Substitutions in a nanobody against the flagellar brake protein YcgR

The surface that the starting nanobody covered on YcgR, from Thauera aminoaromatica, included a loop bearing acidic and hydrophobic side chains, a nearby strand, and several residues from earlier in the chain. All structures and binding effects described here were computed, and none was checked by experiment.

Target sequence: MAELSTPSPASPAPLDGGRGDELEKFTLRGARQILQLLQDLITHRGLITAHTGGGHSFMTAVLKVDEERGRVVLDPSPDPQANRRALAAPRLTCVTQLDGIRIQFPLVGLGEGQDKGRPALFAPLPAEMLRLQRREFYRLQVPLAHELSCLLKAEDLARKPVEVSARVIDIGAGGVAVVVPTGAAEFVIGGTLPACRLALPDGEPIELDLEVRNLNRQTQRNGTEQLRVGLRFAALPRAADTRIQRYIFKTERALNAKARGGL

Starting nanobody: DVQLVESGGGLVQAGGSLRLSCAASGFTFSSYAMYWGRQAPGKGREWVSGISSGGGSTAYASSVKGRFTISRDNAKNTLYLQMNNLKPEDTALYYCAKQDWYSYEFPYWGQGTQVTVSS

Backbone model:
């Protein structure tokens, strides 16, 4: 089943969330689905980054869902300015993950109030939520001990070729995510990286073409900034696909056995 | 506040050229990848091209590759799109967008500039 995925034919990441672009198929609009996903976020105590625009954001969490009143209750920021920006914003873009699955949803009509005597933020339930969950989007979190790496053939600021050895942090049937130091190379969503080399434990590195699908910045504790680069396999030979899926299967089994106490 | 102002559109005959500009303010322009998108009447938005923060990497939709060139001048906080060999299918509202490092949405885009290509 090495198919070729539905050809989203070399289309890069969309510029717009949810309007007839490739993300529409991952958009949940059913009330029951939305309620269940919000409950899952509550159960997992998921931290949410709420973007208010202009490069500002604050960390929050869904505290509860009031189904009878059709609203969601959010934890306010300890920073009063963040709360004021949130209340003044026409829309919050909320971003989080649940078990490695990226979740995004808008909140409009945010207001402030009290929940059991504590300050809280309130909004109507979102009319839609984006959940990037399909088999081709499943990503195994790579254990640090495996030290998986991918040699990227990219370009620097002067448009000269550079090779960057990047640590693989997750891997799935459709791609990998890697981390590189900020500034190690130039990346753009939609860019292609030909003839990269993915090192798996069981043999010679796999040569493959990669496409940049997402870029996220992270600041490490030592103040060093790194870039998380989400990469799609552009064309994957069957033998390479088999090796990747074997690695994922074996590692999942090992991690599940550890989670059950080493059975 | 983030502001993106596009200019340079207009009416041009097929085979002709236009150069679009996007003036950016309200953020550190050199720290963000930038993109061009377009929307034809009655159709959804289409990604057109992207350029990395330093300009070292570019990407193009297959429909424009070889004809369009994205560039940026970080000293002038300006993004450009050189469009050559224009076709009637290129008729659209063209807008620039700023990378959001924390979501898949690009909520920071301009009002756009109209490009109309006559047969």
């Amino acid at each position: 089943m090495a198919e070729l995925s539905t050809p989203s034919p070399a289309s890069p990441a969309p510029l717009d969330g949810g309007r007839g672009d490739e993300l529409e198929k991952f958009t949940l609009r059913g009330a029951r689905q939305i309620l269940q996903l919000l409950q899952d976020l509550i159960t997992h105590r998921g931290l949410i980054t709420a973007h208010t625009g202009g490069g500002h954001s604050f960390m929050t969490a869904v505290l509860k869902v009031d189904e009878e009143r059709g609203r969601v209750v959010l934890d306010p920021s300890p920073d009063p300015q963040a709360n004021r920006r949130a209340l003044a914003a026409p829309r919050l873009t909320c971003v989080t993950q649940l078990d490695g699955i990226r979740i995004q949803f808008p909140l409009v009509g945010l207001g402030e109030g009290q929940d059991k005597g504590r300050p809280a933020l309130f909004a109507p339930l979102p009319a839609e939520m984006l959940r990037l969950q399909r088999r081709e989007f499943y990503r195994l979190q790579v254990p640090l001990a495996h030290e998986l790496s991918c040699l990227l053939k990219a370009e620097d600021l002067a448009r000269k070729p550079v090779e960057v050895s990047a640590r693989v942090i997750d891997i799935g049937a459709g791609g990998v995510a890697v981390v590189v130091p900020t500034g190690a190379a130039e990346f753009v969503i939609g860019g292609t990286l030909p003839a990269c080399r993915l090192a798996l434990p069981d043999g010679e590195p796999i040569e493959l073409d990669l496409e940049v699908r997402n870029l996220n910045r992270q600041t490490q504790r030592n103040g060093t900034e790194q870039l998380r680069v989400g990469l799609r396999f552009a064309a994957l030979p069957r033998a390479a696909d088999t090796r990747i899926q074997r690695y994922i299967f074996k590692t999942e089994r090992a991690l599940n056995a550890k989670a059950r106490g080493g059975l | 506040d983030v502001q993106l102002v596009e200019s340079g559109g207009g009416l041009v005959q097929a085979g002709g050229s236009l150069r679009l500009s996007c003036a950016a303010s309200g953020f550190t322009f050199s720290s963000y990848a930038m993109y061009w998108g377009r929307q034809a009447p009655g159709k959804g938005r289409e990604w057109v091209s992207g350029i990395s923060s330093g300009g070292g990497s570019t990407a193009y939709a297959s429909s424009v590759k070889g004809r369009f060139t994205i560039s940026r001048d970080n000293a002038k906080n300006t993004l450009y799109l050189q469009m050559n060999n224009l076709k009637p299918e290129d008729t659209a509202l063209y807008y620039c967008a700023k990378q959001d490092w924390y979501s898949y949405e690009f909520p920071y885009w301009g009002q756009g500039t109209q490009v109309t290509v006559s047969s």

Numbering ran sequentially along each chain rather than by an antibody scheme. Of the binder's three recognition loops, CDR1 placed Y35 against target V188 and I189, CDR2 hydrogen-bonded to target E186, and CDR3 laid W101 against target L215 and R217. Each candidate was built from and compared with the reference, the best design up to that point.

The likely effect of D100T+Y102E+Y104G was far weaker predicted binding. In the reference's CDR3, D100 had no steady partner, but Y102 rested on target H51, and Y104 on target R102, L132 and N214. The candidate lacked both rings and could not be placed reliably, so lost aromatic packing was only a plausible explanation.

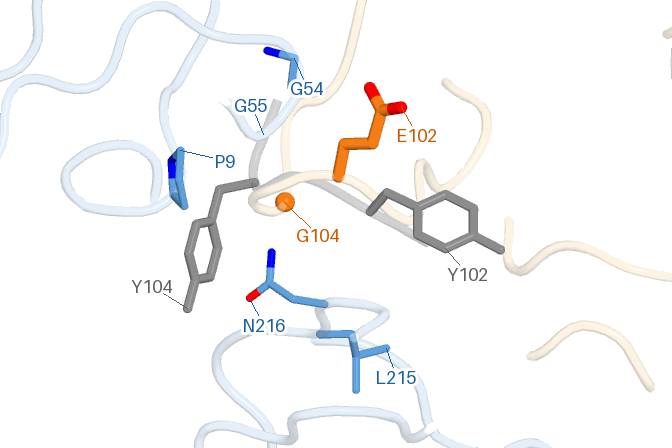
Y104G and Y102E near target P9, G54, L215 and N216, with old side chains gray, new ones orange and target residues blue. In every panel, a dashed line is a polar contact in that particular model; the description keeps to bonds found in a majority of the models.

With Y104S alone, affinity was predicted to fall sharply, and again no dependable pose emerged. Serine kept a hydroxyl but lacked the ring that had lain against target R102, L132 and N214, suggesting that the starting loop relied on that bulk.

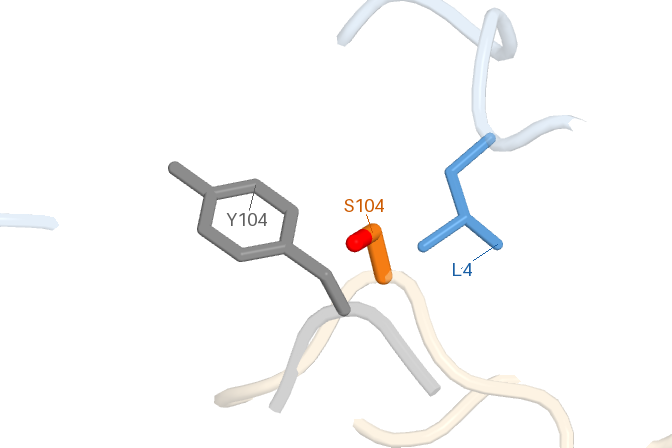
Y104S, shown with target L4.

Carrying S53H+Y102E+Y104G, the binder was expected to bind far less readily. S53 in CDR2 had only grazed target E186, and a histidine there did not offset the replacement of the two tyrosines. The pose was too uncertain to interpret, and the starting design remained the reference.

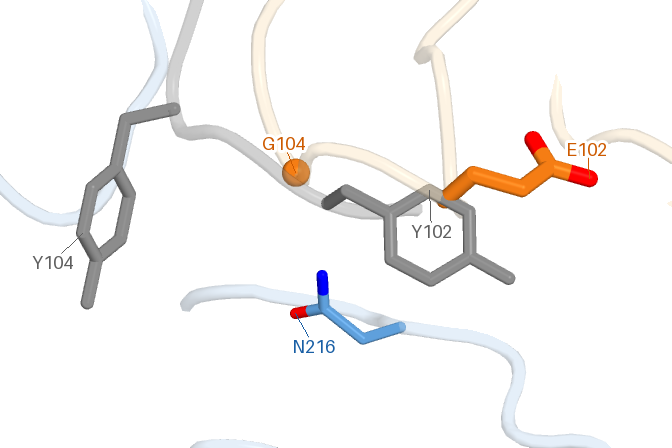
Y104G and Y102E, shown with target N216.

In modelled binding, the W101Y+S103W+Y104G+E105T candidate was greatly improved, and it became the reference. In a shifted pose, binder Y101 kept the packing on target L215 and R217, reached L227, and formed a backbone-to-backbone hydrogen bond with R217. W103 lay against target Q104 and L130, where serine had offered little. G104 gave up the tyrosine's packing, and T105 lost the salt bridge to target R91. No single substitution could be credited, but Y104 was evidently dispensable in this remodelled loop.

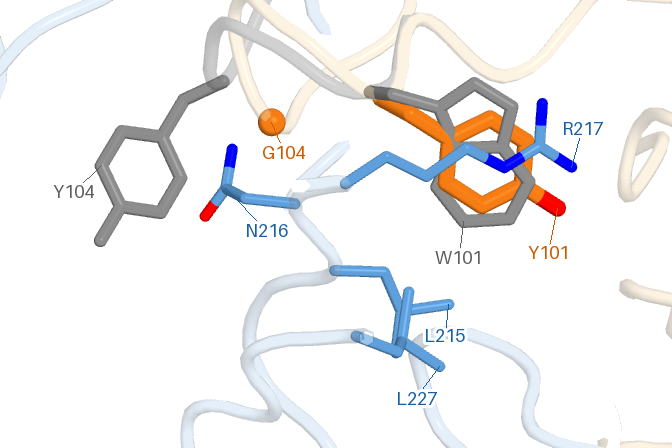
W101Y and Y104G beside target L215, N216, R217 and L227.

Introduced into the new reference, Y102E+P107D probably impaired predicted binding. Binder Y102 had packed against target H51 and T93, whereas glutamate made just a backbone hydrogen bond to target N216. D107 lost the proline's contact with target P12, and as the pose moved, binder F106 and W109 left target L15 and A13. Trading rings for carboxylates may have cost useful packing.

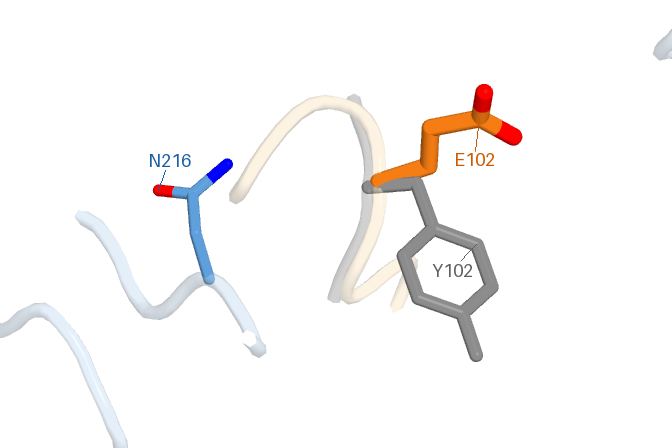
Y102E beside target N216.

T58E+W103S came out slightly ahead of the reference in the predictions and was carried forward. In CDR2, threonine had only brushed target R159, while the longer, negatively charged glutamate packed against it and formed a salt bridge. Restoring serine at 103 removed the packing on target Q104 and L130, and binder Y102 settled against target R217. The new charge pair may have outweighed the lost contacts, although the two substitutions were not separated.

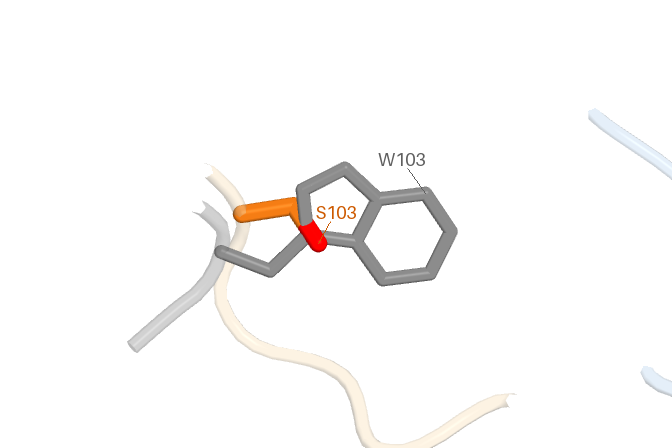
W103S, with no target residue close enough to be drawn.

The likely effect of T105Y was neither stronger nor weaker modelled binding, so the reference stood. Threonine had scarcely reached target D16, while tyrosine lay against target P12 and N214. The pose shifted, giving binder Q99 a hydrogen bond to the backbone of target L215 and moving binder Y102 off target R217. The contacts did not explain why the added packing brought no gain.

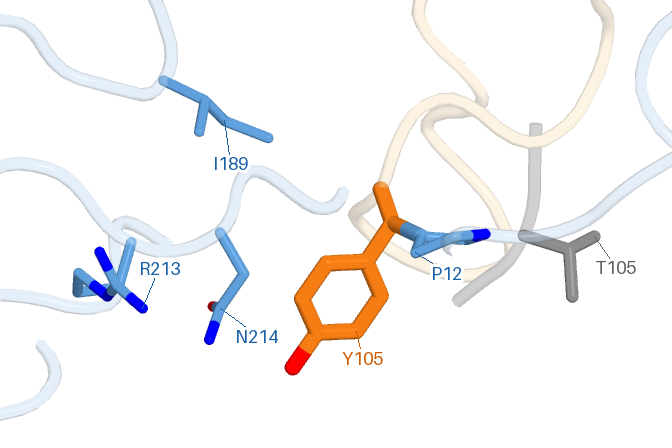
T105Y among target P12, I189, R213 and N214.

With S103W+T105Y+P107Q, affinity was expected to hold steady. All three positions had made little or no contact. Now W103 and Q107 hydrogen-bonded to target S8, and Y105 packed against target S11, P12 and N214, while binder Y102 again left target R217. Many of the new contacts involved the target's proline-rich N-terminal stretch, which may be too mobile to repay them. The candidate was set aside.

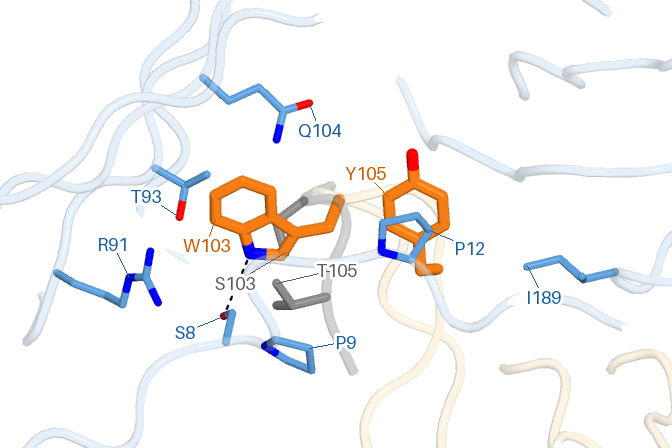
T105Y and S103W near target S8, P9, P12, T93 and Q104.

Given E58D, the binder was predicted to bind slightly more readily, and this became the reference. Aspartate, shorter by one methylene, kept the salt bridge to target R159 without the glutamate's packing. A shorter side chain has less freedom to lose on binding, but the pose also moved, leaving the cause uncertain.

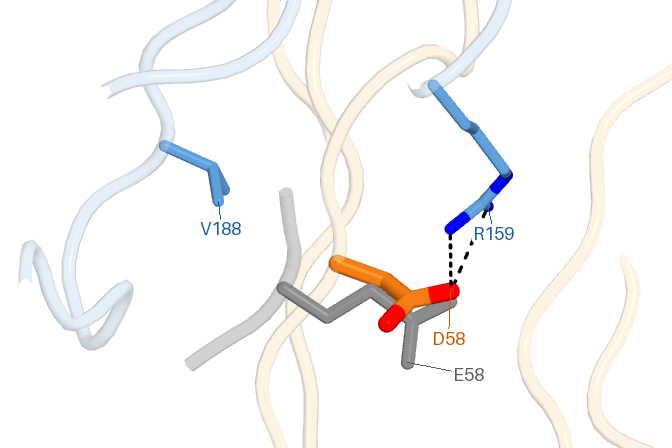
E58D beside target R159 and V188.

In computed binding, the D58T+Y102L+S103W candidate was impaired. Binder positions 102 and 103 had only skimmed target N216. Now leucine met target H51 and V95, and tryptophan spread over a patch including target L23, L130 and L132. Threonine, however, surrendered the salt bridge to target R159. That loss or the altered pose may have outweighed the added hydrophobic contact.

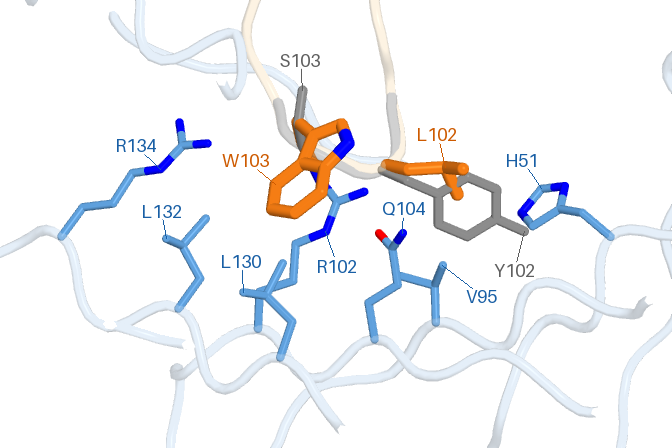
S103W and Y102L among target H51, V95, R102, Q104, L130 and L132.

Swapped into the reference, P107S boosted predicted binding and was kept. Proline had no stable partner, serine only just reached target A10, and binder Y101 lost a backbone hydrogen bond to target N216, so the contacts did not account for the gain. Removing proline's backbone constraint may have let CDR3 settle more comfortably.

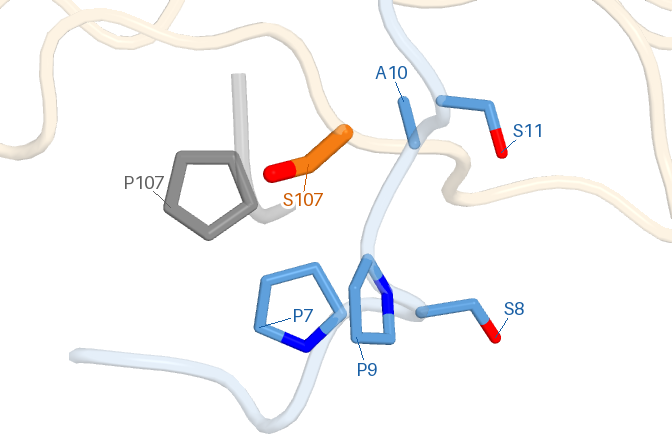
P107S near target P7, S8, P9, A10 and S11.

G104W came out behind the reference in the predictions. Glycine had made a backbone-to-backbone hydrogen bond with target L215. Tryptophan instead packed against target R102, Q104, L132 and N216, and in the shifted pose binder Q99 and Y102 also lost their hydrogen bonds to target L215 and N216. Unlike the starting loop, this CDR3 appeared to benefit from a small residue that let it lie close along the strand.

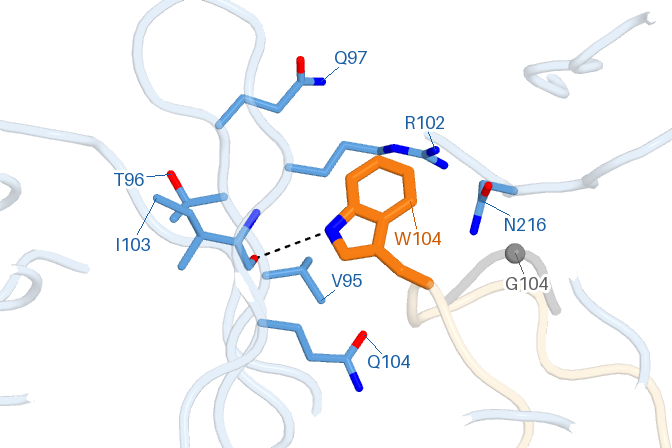
G104W among target V95, R102, I103, Q104 and N216.

The likely effect of Y35M+T105L was much weaker predicted binding, with no trustworthy pose. Binder Y35 had packed against target V188 and I189 and hydrogen-bonded to the backbone of I189, whereas T105 had only grazed that residue. Methionine has neither ring nor hydroxyl, making Y35M the likelier cause, though it was never tried alone.

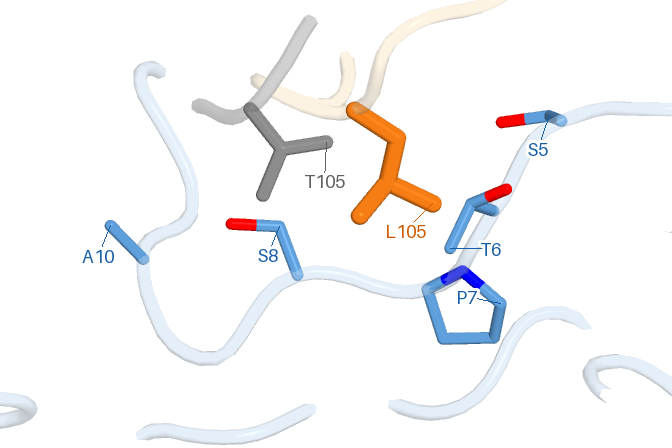
T105L, shown with target S5, T6, P7, S8 and A10.

With D58E+Y102E, affinity was predicted to stay about level, and the reference was retained. Binder E58 preserved the salt bridge to target R159 and added packing against it. E102 kept the tyrosine's hydrogen bond to target N216, which ran through the binder's backbone and so plausibly needed no ring.

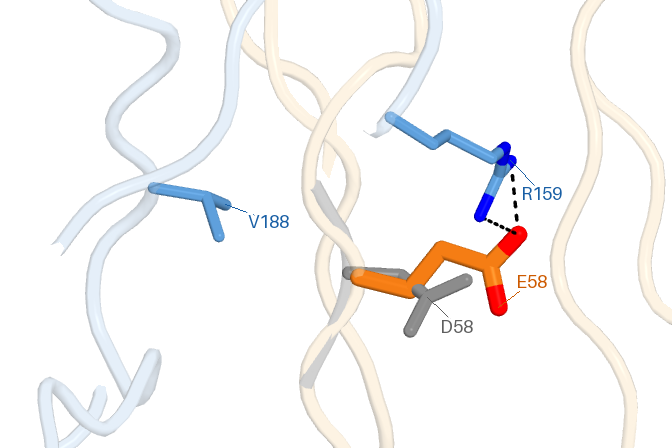
D58E beside target R159 and V188.

The best design was therefore the one reached with P107S. It carried T58D+W101Y+Y104G+E105T+P107S relative to the start and was predicted to bind far better, with a confidently modelled interface.

Final nanobody: DVQLVESGGGLVQAGGSLRLSCAASGFTFSSYAMYWGRQAPGKGREWVSGISSGGGSDAYASSVKGRFTISRDNAKNTLYLQMNNLKPEDTALYYCAKQDYYSGTFSYWGQGTQVTVSS

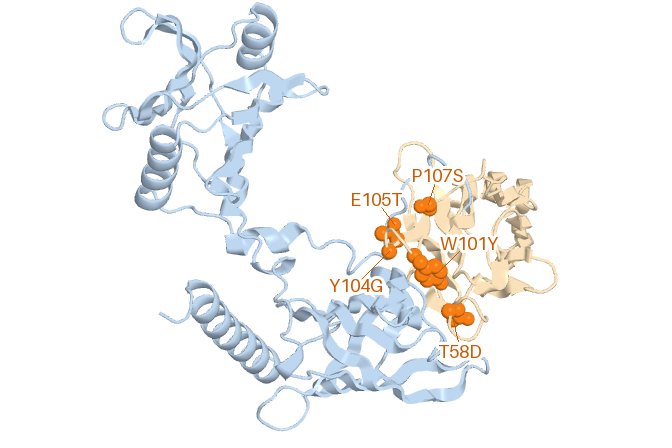
The final complex, with the target pale blue, the binder pale orange and the side chains that differ from the start as orange spheres.

Overall, the predictions favored a binder that held both the target's E186–G190 loop and its L215–R217 strand. On the loop, this meant tyrosine at binder position 35 and small CDR2 residues hydrogen-bonding to target E186, supported by either acidic residue at 58 to pair with target R159. Along the strand, it meant an aromatic residue at binder 101, glutamine at 99 and glycine at 104 for a close backbone approach. Serine was preferred to proline at 107, while 102 appeared tolerant in the final setting.

The predictions argued against shrinking binder 104 in the starting loop, enlarging it in the remodelled one, and combinations that removed Y35 or the charge at 58. Bulky side chains reaching toward the target's N-terminal stretch or its L130–L132 patch added contacts without reliably improving predicted binding.